# Changing a nanobody against a RelE/ParE family toxin

The target was a type II toxin-antitoxin system RelE/ParE family toxin.

Target sequence: MFKIRWMPEAEQEYYSTLEYWIEHNKSTEYSLKIMQEVERFEEILISNPHLGKTTNTELSVLKITMLNQFYIYYKVTQRTINIIAFKSTHEDHHKHGLGI

Starting nanobody (VHH), numbered sequentially: DVQLVESGGGLVQAGGSLRLSCAASGFIPNVLATYWGRQAPGKGREWVSGIFERYGEAAYASSVKGRFTISRDNAKNTLYLQMNNLKPEDTALYYCARSPRYTTRPSPYDYWGQGTQVTVSS

Computed backbone of the complex, before any changes:
């Protein structure tokens, strides 16, 4: 059975996103929705590790679009799904060094 | 030694109110979320309400929003759940937890109390 591993940088990006939306909206509602959707995709990826679109063939990086607002970048190694980045679709992520 | 002890459960008629308490002792490092969960007979554990520790902001499951209020008293190291307008569907074992992660899913790595029973009659 596959397991999910969040790389430290990806986890920090994810938590920072949750915290940003709490502060921006003065409400936990959207961040709760983000958390529930992330948890849903984690379950899907465990059952179907290669669901995402290939974004970098040489680095074997896959991407999932979530809520039409976020990208989850990950790699599959042995029986582990490694979440390597969590980015906004409008973020300037080309400058933040995904190696892709 | 970490202990979480829930109290305040009981039998109440539909439409009634209860206030649950969770007294904590001991030190739990790296807590990001403090929350109430529940487990109804024959069902899995369900997240009910929690606090994002870094901001102190409350969150609620849609089934309880507007009826339940989470709060705490840091001087007493005690977490509360005020439950108003109770429904038979709210019947469950209620437990408090501390988690090192932002999550809405119960985890075996969370610190858990043993729970307090809430029973709502029709």
């Amino acid at each position: 059975m596959f397991k999910i591993r969040w790389m430290p940088e990806a986890e920090q990006e994810y938590y920072s996103t949750l915290e940003y939306w709490i502060e921006h909206n003065k409400s936990t509602e959207y961040s709760l929705k983000i958390m529930q959707e992330v948890e849903r995709f984690e379950e899907i990826l465990i059952s179907n590790p290669h669901l995402g679109k290939t974004t970098n063939t040489e680095l074997s990086v896959l991407k999932i679009t979530m809520l039409n607002q976020f990208y989850i970048y990950y790699k599959v190694t042995q029986r582990t799904i490694n979440i390597i980045a969590f980015k906004s679709t409008h973020e300037d992520h080309h400058k933040h060094g995904l190696g892709i | 030694d970490v202990q979480l002890v829930e109290s305040g459960g009981g039998l109440v008629q539909a439409g009634g109110s209860l206030r649950l308490s969770c007294a904590a002792s001991g030190f739990i490092p790296n807590v990001l979320a403090t929350y109430w969960g529940r487990q109804a007979p024959g069902k899995g554990r369900e997240w009910v309400s929690g606090i994002f520790e870094r901001y102190g902001e409350a969150a609620y499951a849609s089934s309880v929003k507007g009826r339940f209020t989470i709060s705490r008293d840091n001087a007493k190291n005690t977490l509360y759940l005020q439950m108003n307008n109770l429904k038979p569907e709210d019947t469950a074992l209620y437990y408090c937890a501390r988690s090192p992660r932002y999550t809405t899913r119960p985890s075996p790595y969370d610190y858990w109390g043993q729970g307090t029973q809430v029973t709502v009659s029709s």

All structures and outcomes here came from computation, not measurement.

## 1. p.Arg101Val and p.Thr104His

The first candidate changed two CDR3 residues. Arg101 had formed a salt bridge with target Glu11, while Thr104 had rested against target Met35 and hydrogen-bonded to Glu39.

The pair was predicted to weaken binding greatly, so the starting design remained the reference, the best so far. No reliable binding pose emerged. Lost polar contacts were a plausible cause, but neither change could be blamed individually.

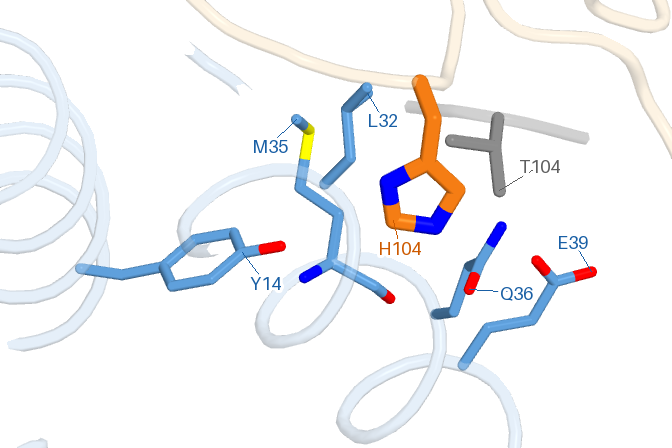
Close-up of p.Thr104His near target Met35 and Glu39, with the old side chain gray, the new one orange and target residues blue. Here and below, any dashes link polar atoms that lie close in one sampled model; some don't hold up in repeat predictions, and the text doesn't count them.

## 2. p.Arg101Lys and p.Pro108Lys

Lysines replaced CDR3 Arg101, the partner of target Glu11, and Pro108, which had no stable target contact.

Predicted binding strengthened greatly, and this candidate became the reference. Lys101 only grazed target Tyr15, and Lys108 target Glu42. Binder Tyr55 gained contact with target Glu23, and Tyr102 with target Met35, while Thr104 left Met35 and Arg105 lost its salt bridge to target Glu39. The loop may have settled differently, since the lysines themselves touched so little.

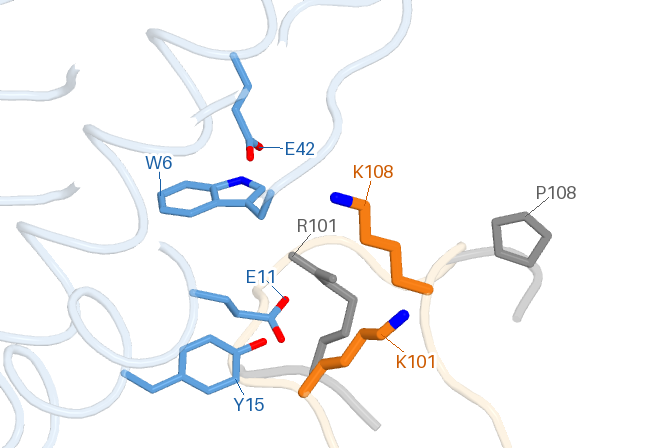
The changes p.Arg101Lys and p.Pro108Lys, with target Glu11, Tyr15 and Glu42.

## 3. p.Arg54Pro

In CDR2, Arg54 had formed a salt bridge with target Glu19. Proline there was predicted to weaken binding and was dropped. It merely brushed Glu19, so the lost charge pairing probably mattered, perhaps alongside proline's restriction of the backbone.

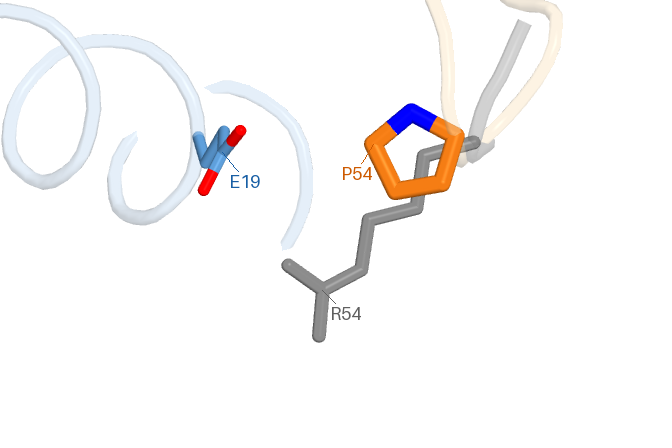
The change p.Arg54Pro beside target Glu19.

## 4. p.Tyr102Gln and p.Arg105Lys

CDR3 Tyr102 had nestled against target Tyr15, Leu18, Glu19 and Met35, with a hydrogen bond to Glu19 and a backbone hydrogen bond to Tyr15. Arg105 had hydrogen-bonded to the backbone of target Glu39 and paired with Glu43.

Modelled binding weakened sharply, and the reference stood. The complex could not be placed confidently. Losing the aromatic ring seemed the likelier cause, as lysine preserved the charge at 105, but this pair could not establish that.

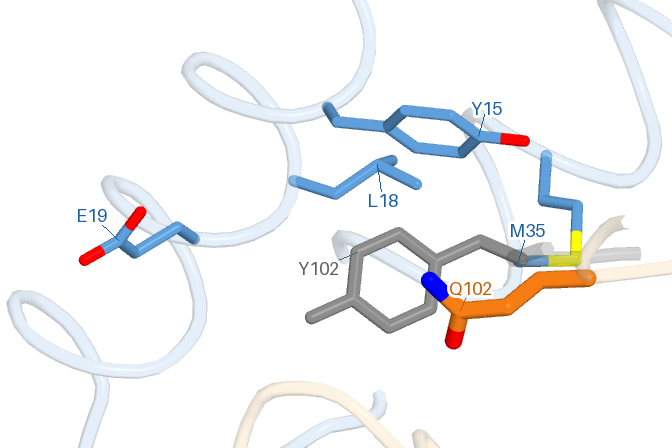
The change p.Tyr102Gln among target Tyr15, Leu18, Glu19 and Met35.

## 5. p.Ser107Ala

Ser107 in CDR3 had made no lasting contact with the target. Removing its hydroxyl was predicted to weaken binding, so serine stayed. Alanine made no lasting contact either, and binder Lys101 gained a salt bridge to target Glu11. The contacts did not explain the result.

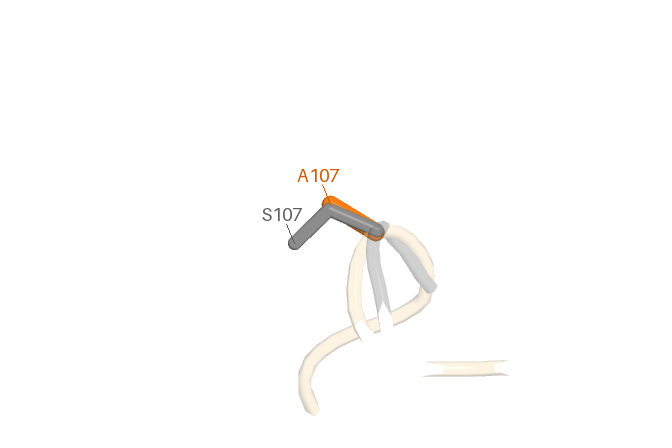
The change p.Ser107Ala, with no target residue near enough to draw.

## 6. p.Lys101Arg and p.Ser107Glu

This candidate restored arginine at CDR3 position 101, where lysine had grazed target Tyr15, and put glutamate in place of the noncontacting Ser107.

Predicted binding was essentially unchanged, and neither change was kept. Arg101 also just grazed Tyr15, and Glu107 found no steady partner. Position 107 may have preferred a polar residue to alanine, although the accompanying change clouded that inference.

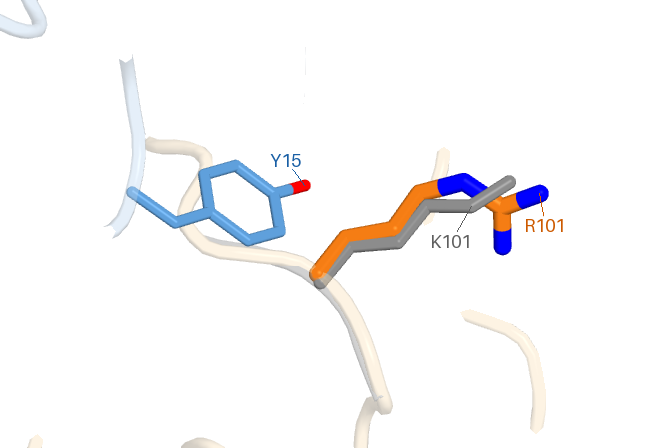
The change p.Lys101Arg beside target Tyr15.

## 7. p.Phe52Arg and p.Tyr55Ile

Two CDR2 aromatics were replaced. Phe52 had lain against target Ile22, Thr28 and Met35, and Tyr55 against target Glu19, Ile22 and Glu23.

Together the changes were predicted to weaken binding severely and were discarded. No dependable pose was found. Arginine probably suited the largely nonpolar patch poorly, and isoleucine lacked tyrosine's broad face, but their effects could not be separated.

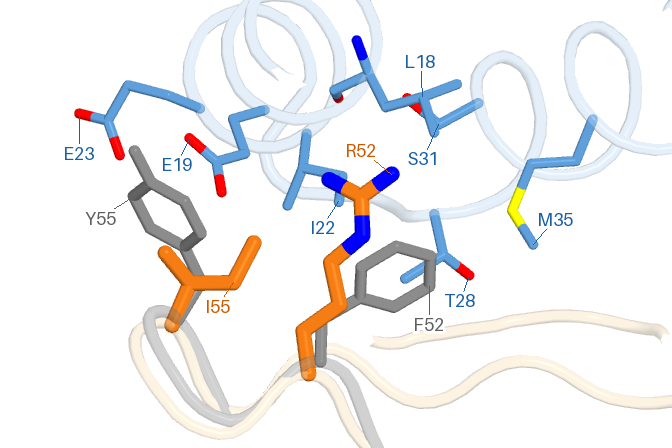
The changes p.Phe52Arg and p.Tyr55Ile overlaid on the reference pose, near target Glu19, Ile22, Glu23, Thr28 and Met35.

## 8. p.Lys101Arg

Here CDR3 Lys101, in light contact with target Tyr15, reverted to arginine alone. Binding was predicted to stay about level, and the reference kept lysine.

Arg101 regained its salt bridge to target Glu11 without evident benefit. Because this candidate differed from the start only by p.Pro108Lys, it pointed to that change as the source of candidate 2's gain.

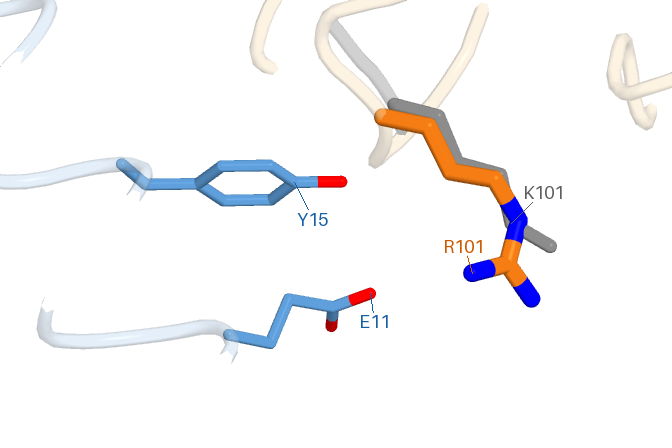
The change p.Lys101Arg with target Glu11 and Tyr15.

## 9. p.Tyr102Val and p.Thr104Ala

Both changes shortened CDR3 side chains. Tyr102 had covered target Tyr15, Leu18, Glu19 and Met35, while Thr104 had hydrogen-bonded to target Glu39 through both backbone and side chain.

A large weakening of binding was predicted, leaving the reference in place. The pose became uncertain. Losing the ring, either hydroxyl or some combination could have been responsible.

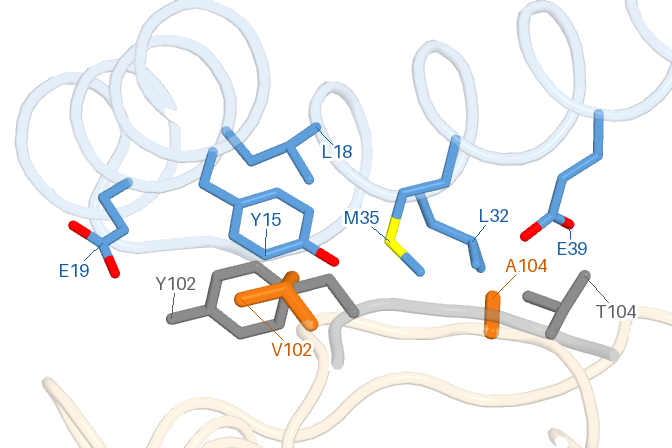
The changes p.Tyr102Val and p.Thr104Ala overlaid on the reference pose, near target Tyr15, Glu19, Met35 and Glu39.

## 10. p.Lys108Phe

CDR3 Lys108 had only skimmed target Glu42. Phenylalanine left predicted binding much the same and was not adopted. It made no stable target contact. With two such different side chains performing alike, the earlier gain probably came from removing proline's backbone constraint rather than adding a charge.

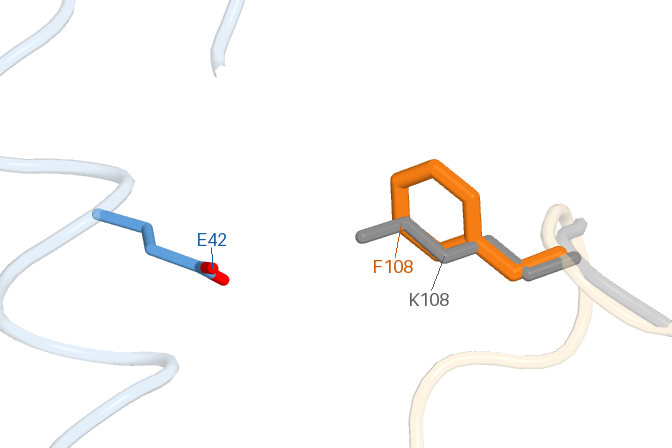
The change p.Lys108Phe near target Glu42.

## 11. p.Thr103Leu

Thr103 in CDR3 had hydrogen-bonded to target Glu39. Leucine was predicted to weaken binding greatly, and threonine was retained. No convincing complex formed in the prediction. Leucine's bulkier side chain could not donate a hydrogen bond, which likely made it a poor neighbor for the carboxylate.

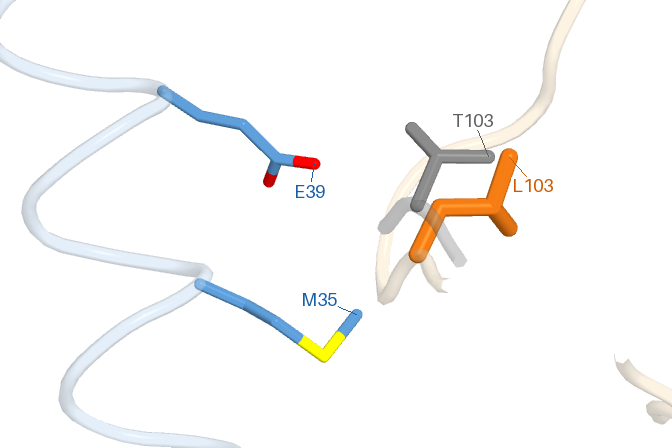
The change p.Thr103Leu overlaid on the reference pose, with target Met35 and Glu39.

## 12. p.Glu57Pro and p.Ala58Tyr

In CDR2, Glu57 had touched target Ile22 and Thr28, and Ala58 had made a backbone hydrogen bond to Thr28.

Computed binding weakened substantially, so both changes were dropped. Pro57 kept the same neighbors, but Tyr58 lost the hydrogen bond and scarcely reached Thr28. Elsewhere, binder Tyr55 left target Glu23, Thr104 replaced Tyr102 against target Met35, and Ala59 met target Leu32. Either change might have distorted CDR2 and shifted the interface.

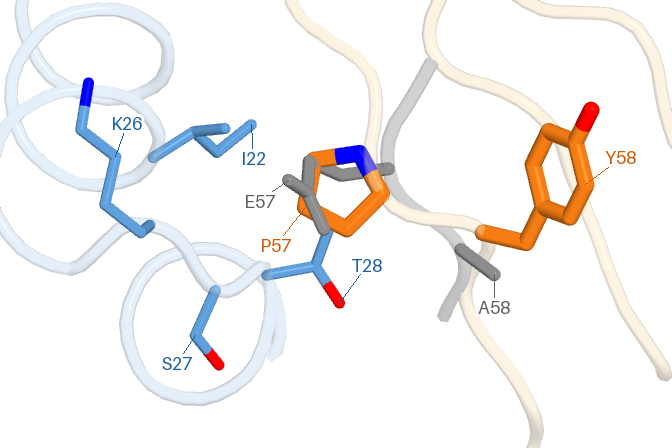
The changes p.Glu57Pro and p.Ala58Tyr near target Ile22, Lys26, Ser27 and Thr28.

## 13. p.Tyr55Phe

This change removed the hydroxyl from CDR2 Tyr55, which had lain against target Glu19, Ile22 and Glu23.

It was predicted to strengthen binding and became part of the reference. Phe55 kept those contacts, binder Arg54 settled against Glu19, and Lys101 gained a salt bridge to target Glu11. The ring apparently sufficed, and the hydroxyl may have cost more to strip of water than it contributed.

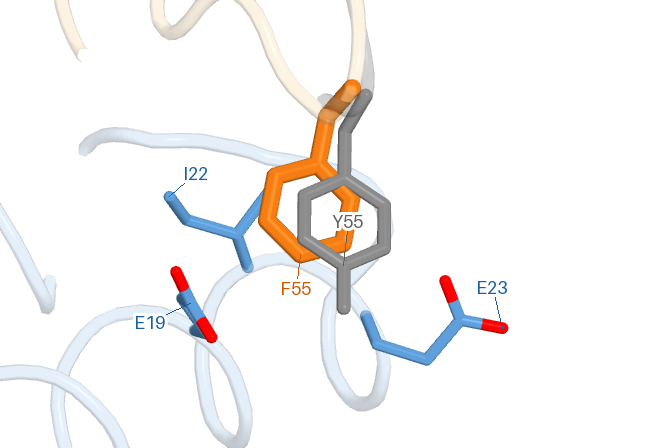
The change p.Tyr55Phe against target Glu19, Ile22 and Glu23.

## 14. p.Ala58Arg

CDR2 Ala58 had held target Thr28 through a backbone hydrogen bond. With arginine, predicted binding weakened, and alanine stayed. The hydrogen bond survived, so the contacts offered no explanation, though a preference for a small residue would also have fitted candidate 12.

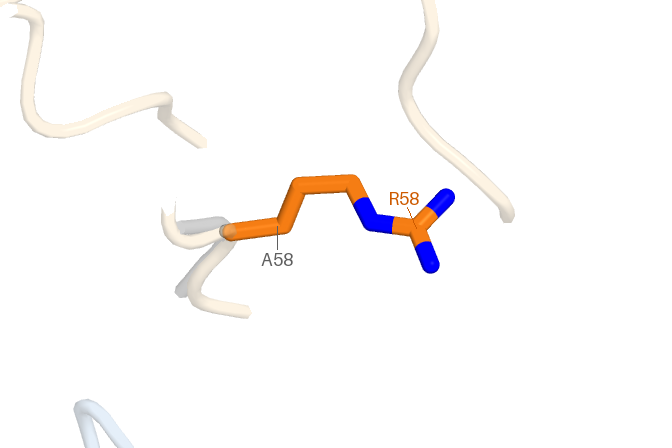
The change p.Ala58Arg, with no target residue close enough to show.

## 15. p.Arg105Lys

Arg105 in CDR3 had leaned on target Glu39 and Glu43, forming a salt bridge with the latter. Lysine made little difference to predicted binding and was not carried forward.

It preserved those contacts, while binder Lys108 paired with target Glu42 and Lys101 lost target Glu11. Either positive side chain seemed adequate, further implicating p.Tyr102Gln in candidate 4.

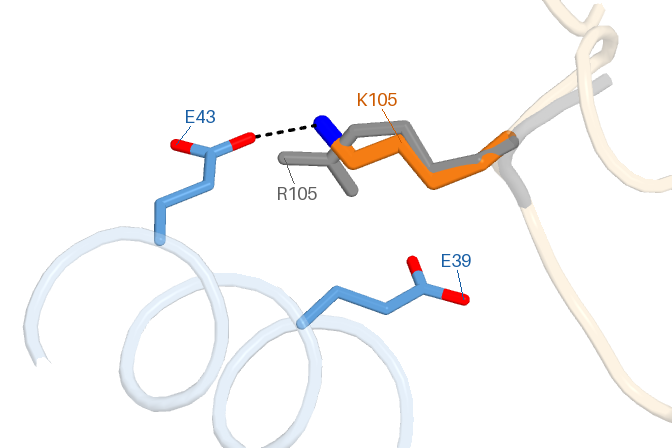
The change p.Arg105Lys beside target Glu39 and Glu43.

## 16. p.Tyr102Ser

In the reference, CDR3 Tyr102 had contacted target Tyr15, Leu18 and Glu19, hydrogen-bonding to Tyr15 and Glu19. Serine was predicted to weaken binding drastically and was rejected.

No trustworthy pose remained. Serine probably could neither fill the ring's space nor carry its hydroxyl as far as Glu19, consistent with the glutamine and valine candidates.

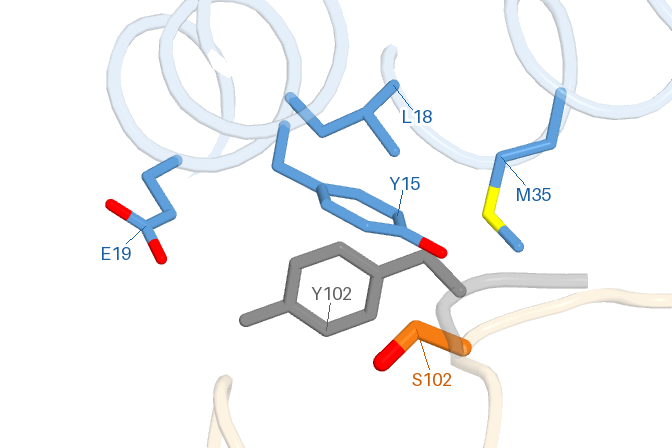
The change p.Tyr102Ser among target Tyr15, Leu18, Glu19 and Met35.

## 17. p.Thr104Arg

CDR3 Thr104 had made backbone and side-chain hydrogen bonds to target Glu39. Arginine weakened modelled binding, so the reference held.

Arg104 formed a salt bridge with Glu39 and reached target Leu32 and Gln36. However, binder Thr103 lost its hydrogen bond to Glu39, and Phe52 lost target Met35. The longer side chain apparently disrupted more than its charge repaid.

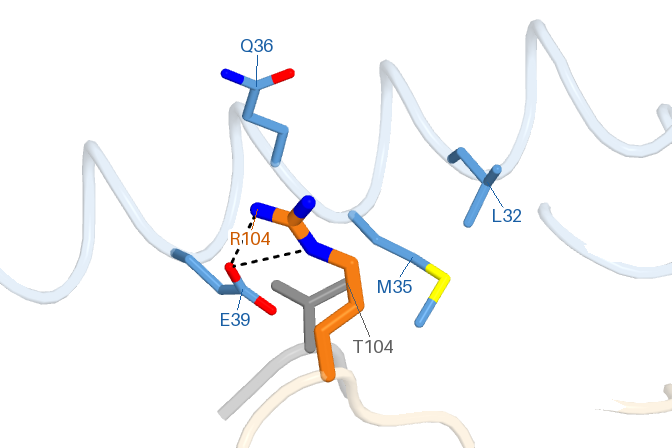
The change p.Thr104Arg with target Leu32, Met35, Gln36 and Glu39.

## 18. p.Glu57Lys and p.Tyr109Phe

CDR2 Glu57 had touched target Ile22, whereas CDR3 Tyr109 had no persistent target contact.

The pair was predicted to strengthen binding and gave a new reference. Lys57 lay against target Lys26, and Phe109 still lacked a steady partner. Binder Lys108 gained a salt bridge to target Glu42, while Lys101 lost its own to Glu11. Reversing the charge at 57 may have suited this generally acidic surface despite the neighboring lysine, but neither change was tested alone.

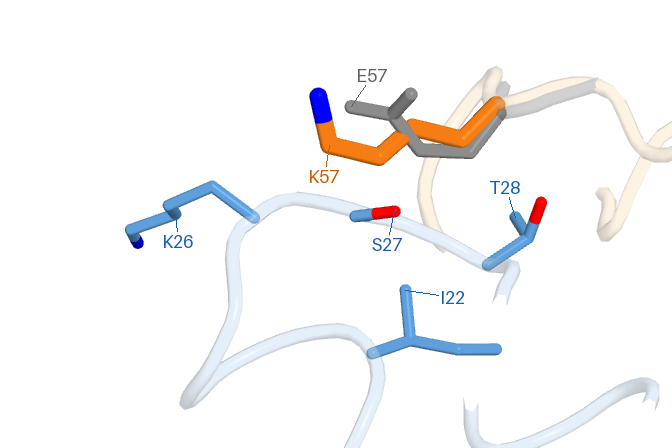
The change p.Glu57Lys near target Ile22, Lys26, Ser27 and Thr28.

## What the predictions favored

Candidate 18 was the best overall, predicted to bind far more strongly than the start, with a confidently modelled interface. It carried p.Tyr55Phe, p.Glu57Lys, p.Arg101Lys, p.Pro108Lys and p.Tyr109Phe.

Final sequence: DVQLVESGGGLVQAGGSLRLSCAASGFIPNVLATYWGRQAPGKGREWVSGIFERFGKAAYASSVKGRFTISRDNAKNTLYLQMNNLKPEDTALYYCARSPKYTTRPSKFDYWGQGTQVTVSS

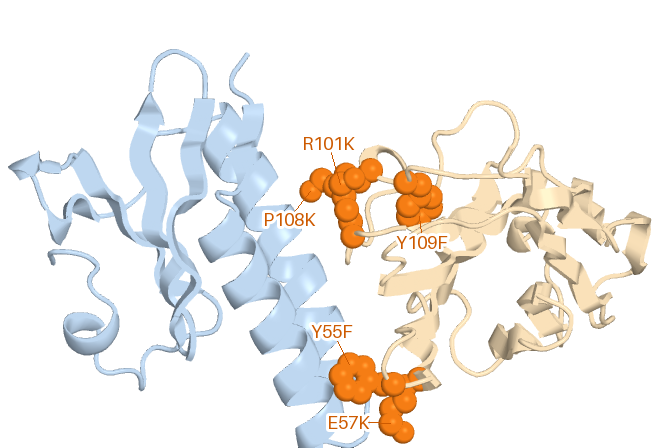
The whole final complex, with the target pale blue, the binder pale orange and side chains differing from the start as orange spheres.

The predictions favored aromatic rings against the target's helices: binder Tyr102 over target Tyr15, Leu18, Glu19 and Met35, with binder Phe52 and Phe55 around target Ile22. They also favored small hydrogen-bonding residues, Thr103 and Thr104, at target Glu39, and positive charges from Arg54 at target Glu19 and arginine or lysine at 105 facing target Glu43.

Elsewhere on the binder, they preferred alanine at 58 and accepted lysine or arginine at 101, serine or glutamate at 107, and lysine or phenylalanine at 108. They disfavored proline at 54 or 108, alanine at 107, losing the ring at 102, and bulky replacements at 58, 103 or 104, even when one added a salt bridge.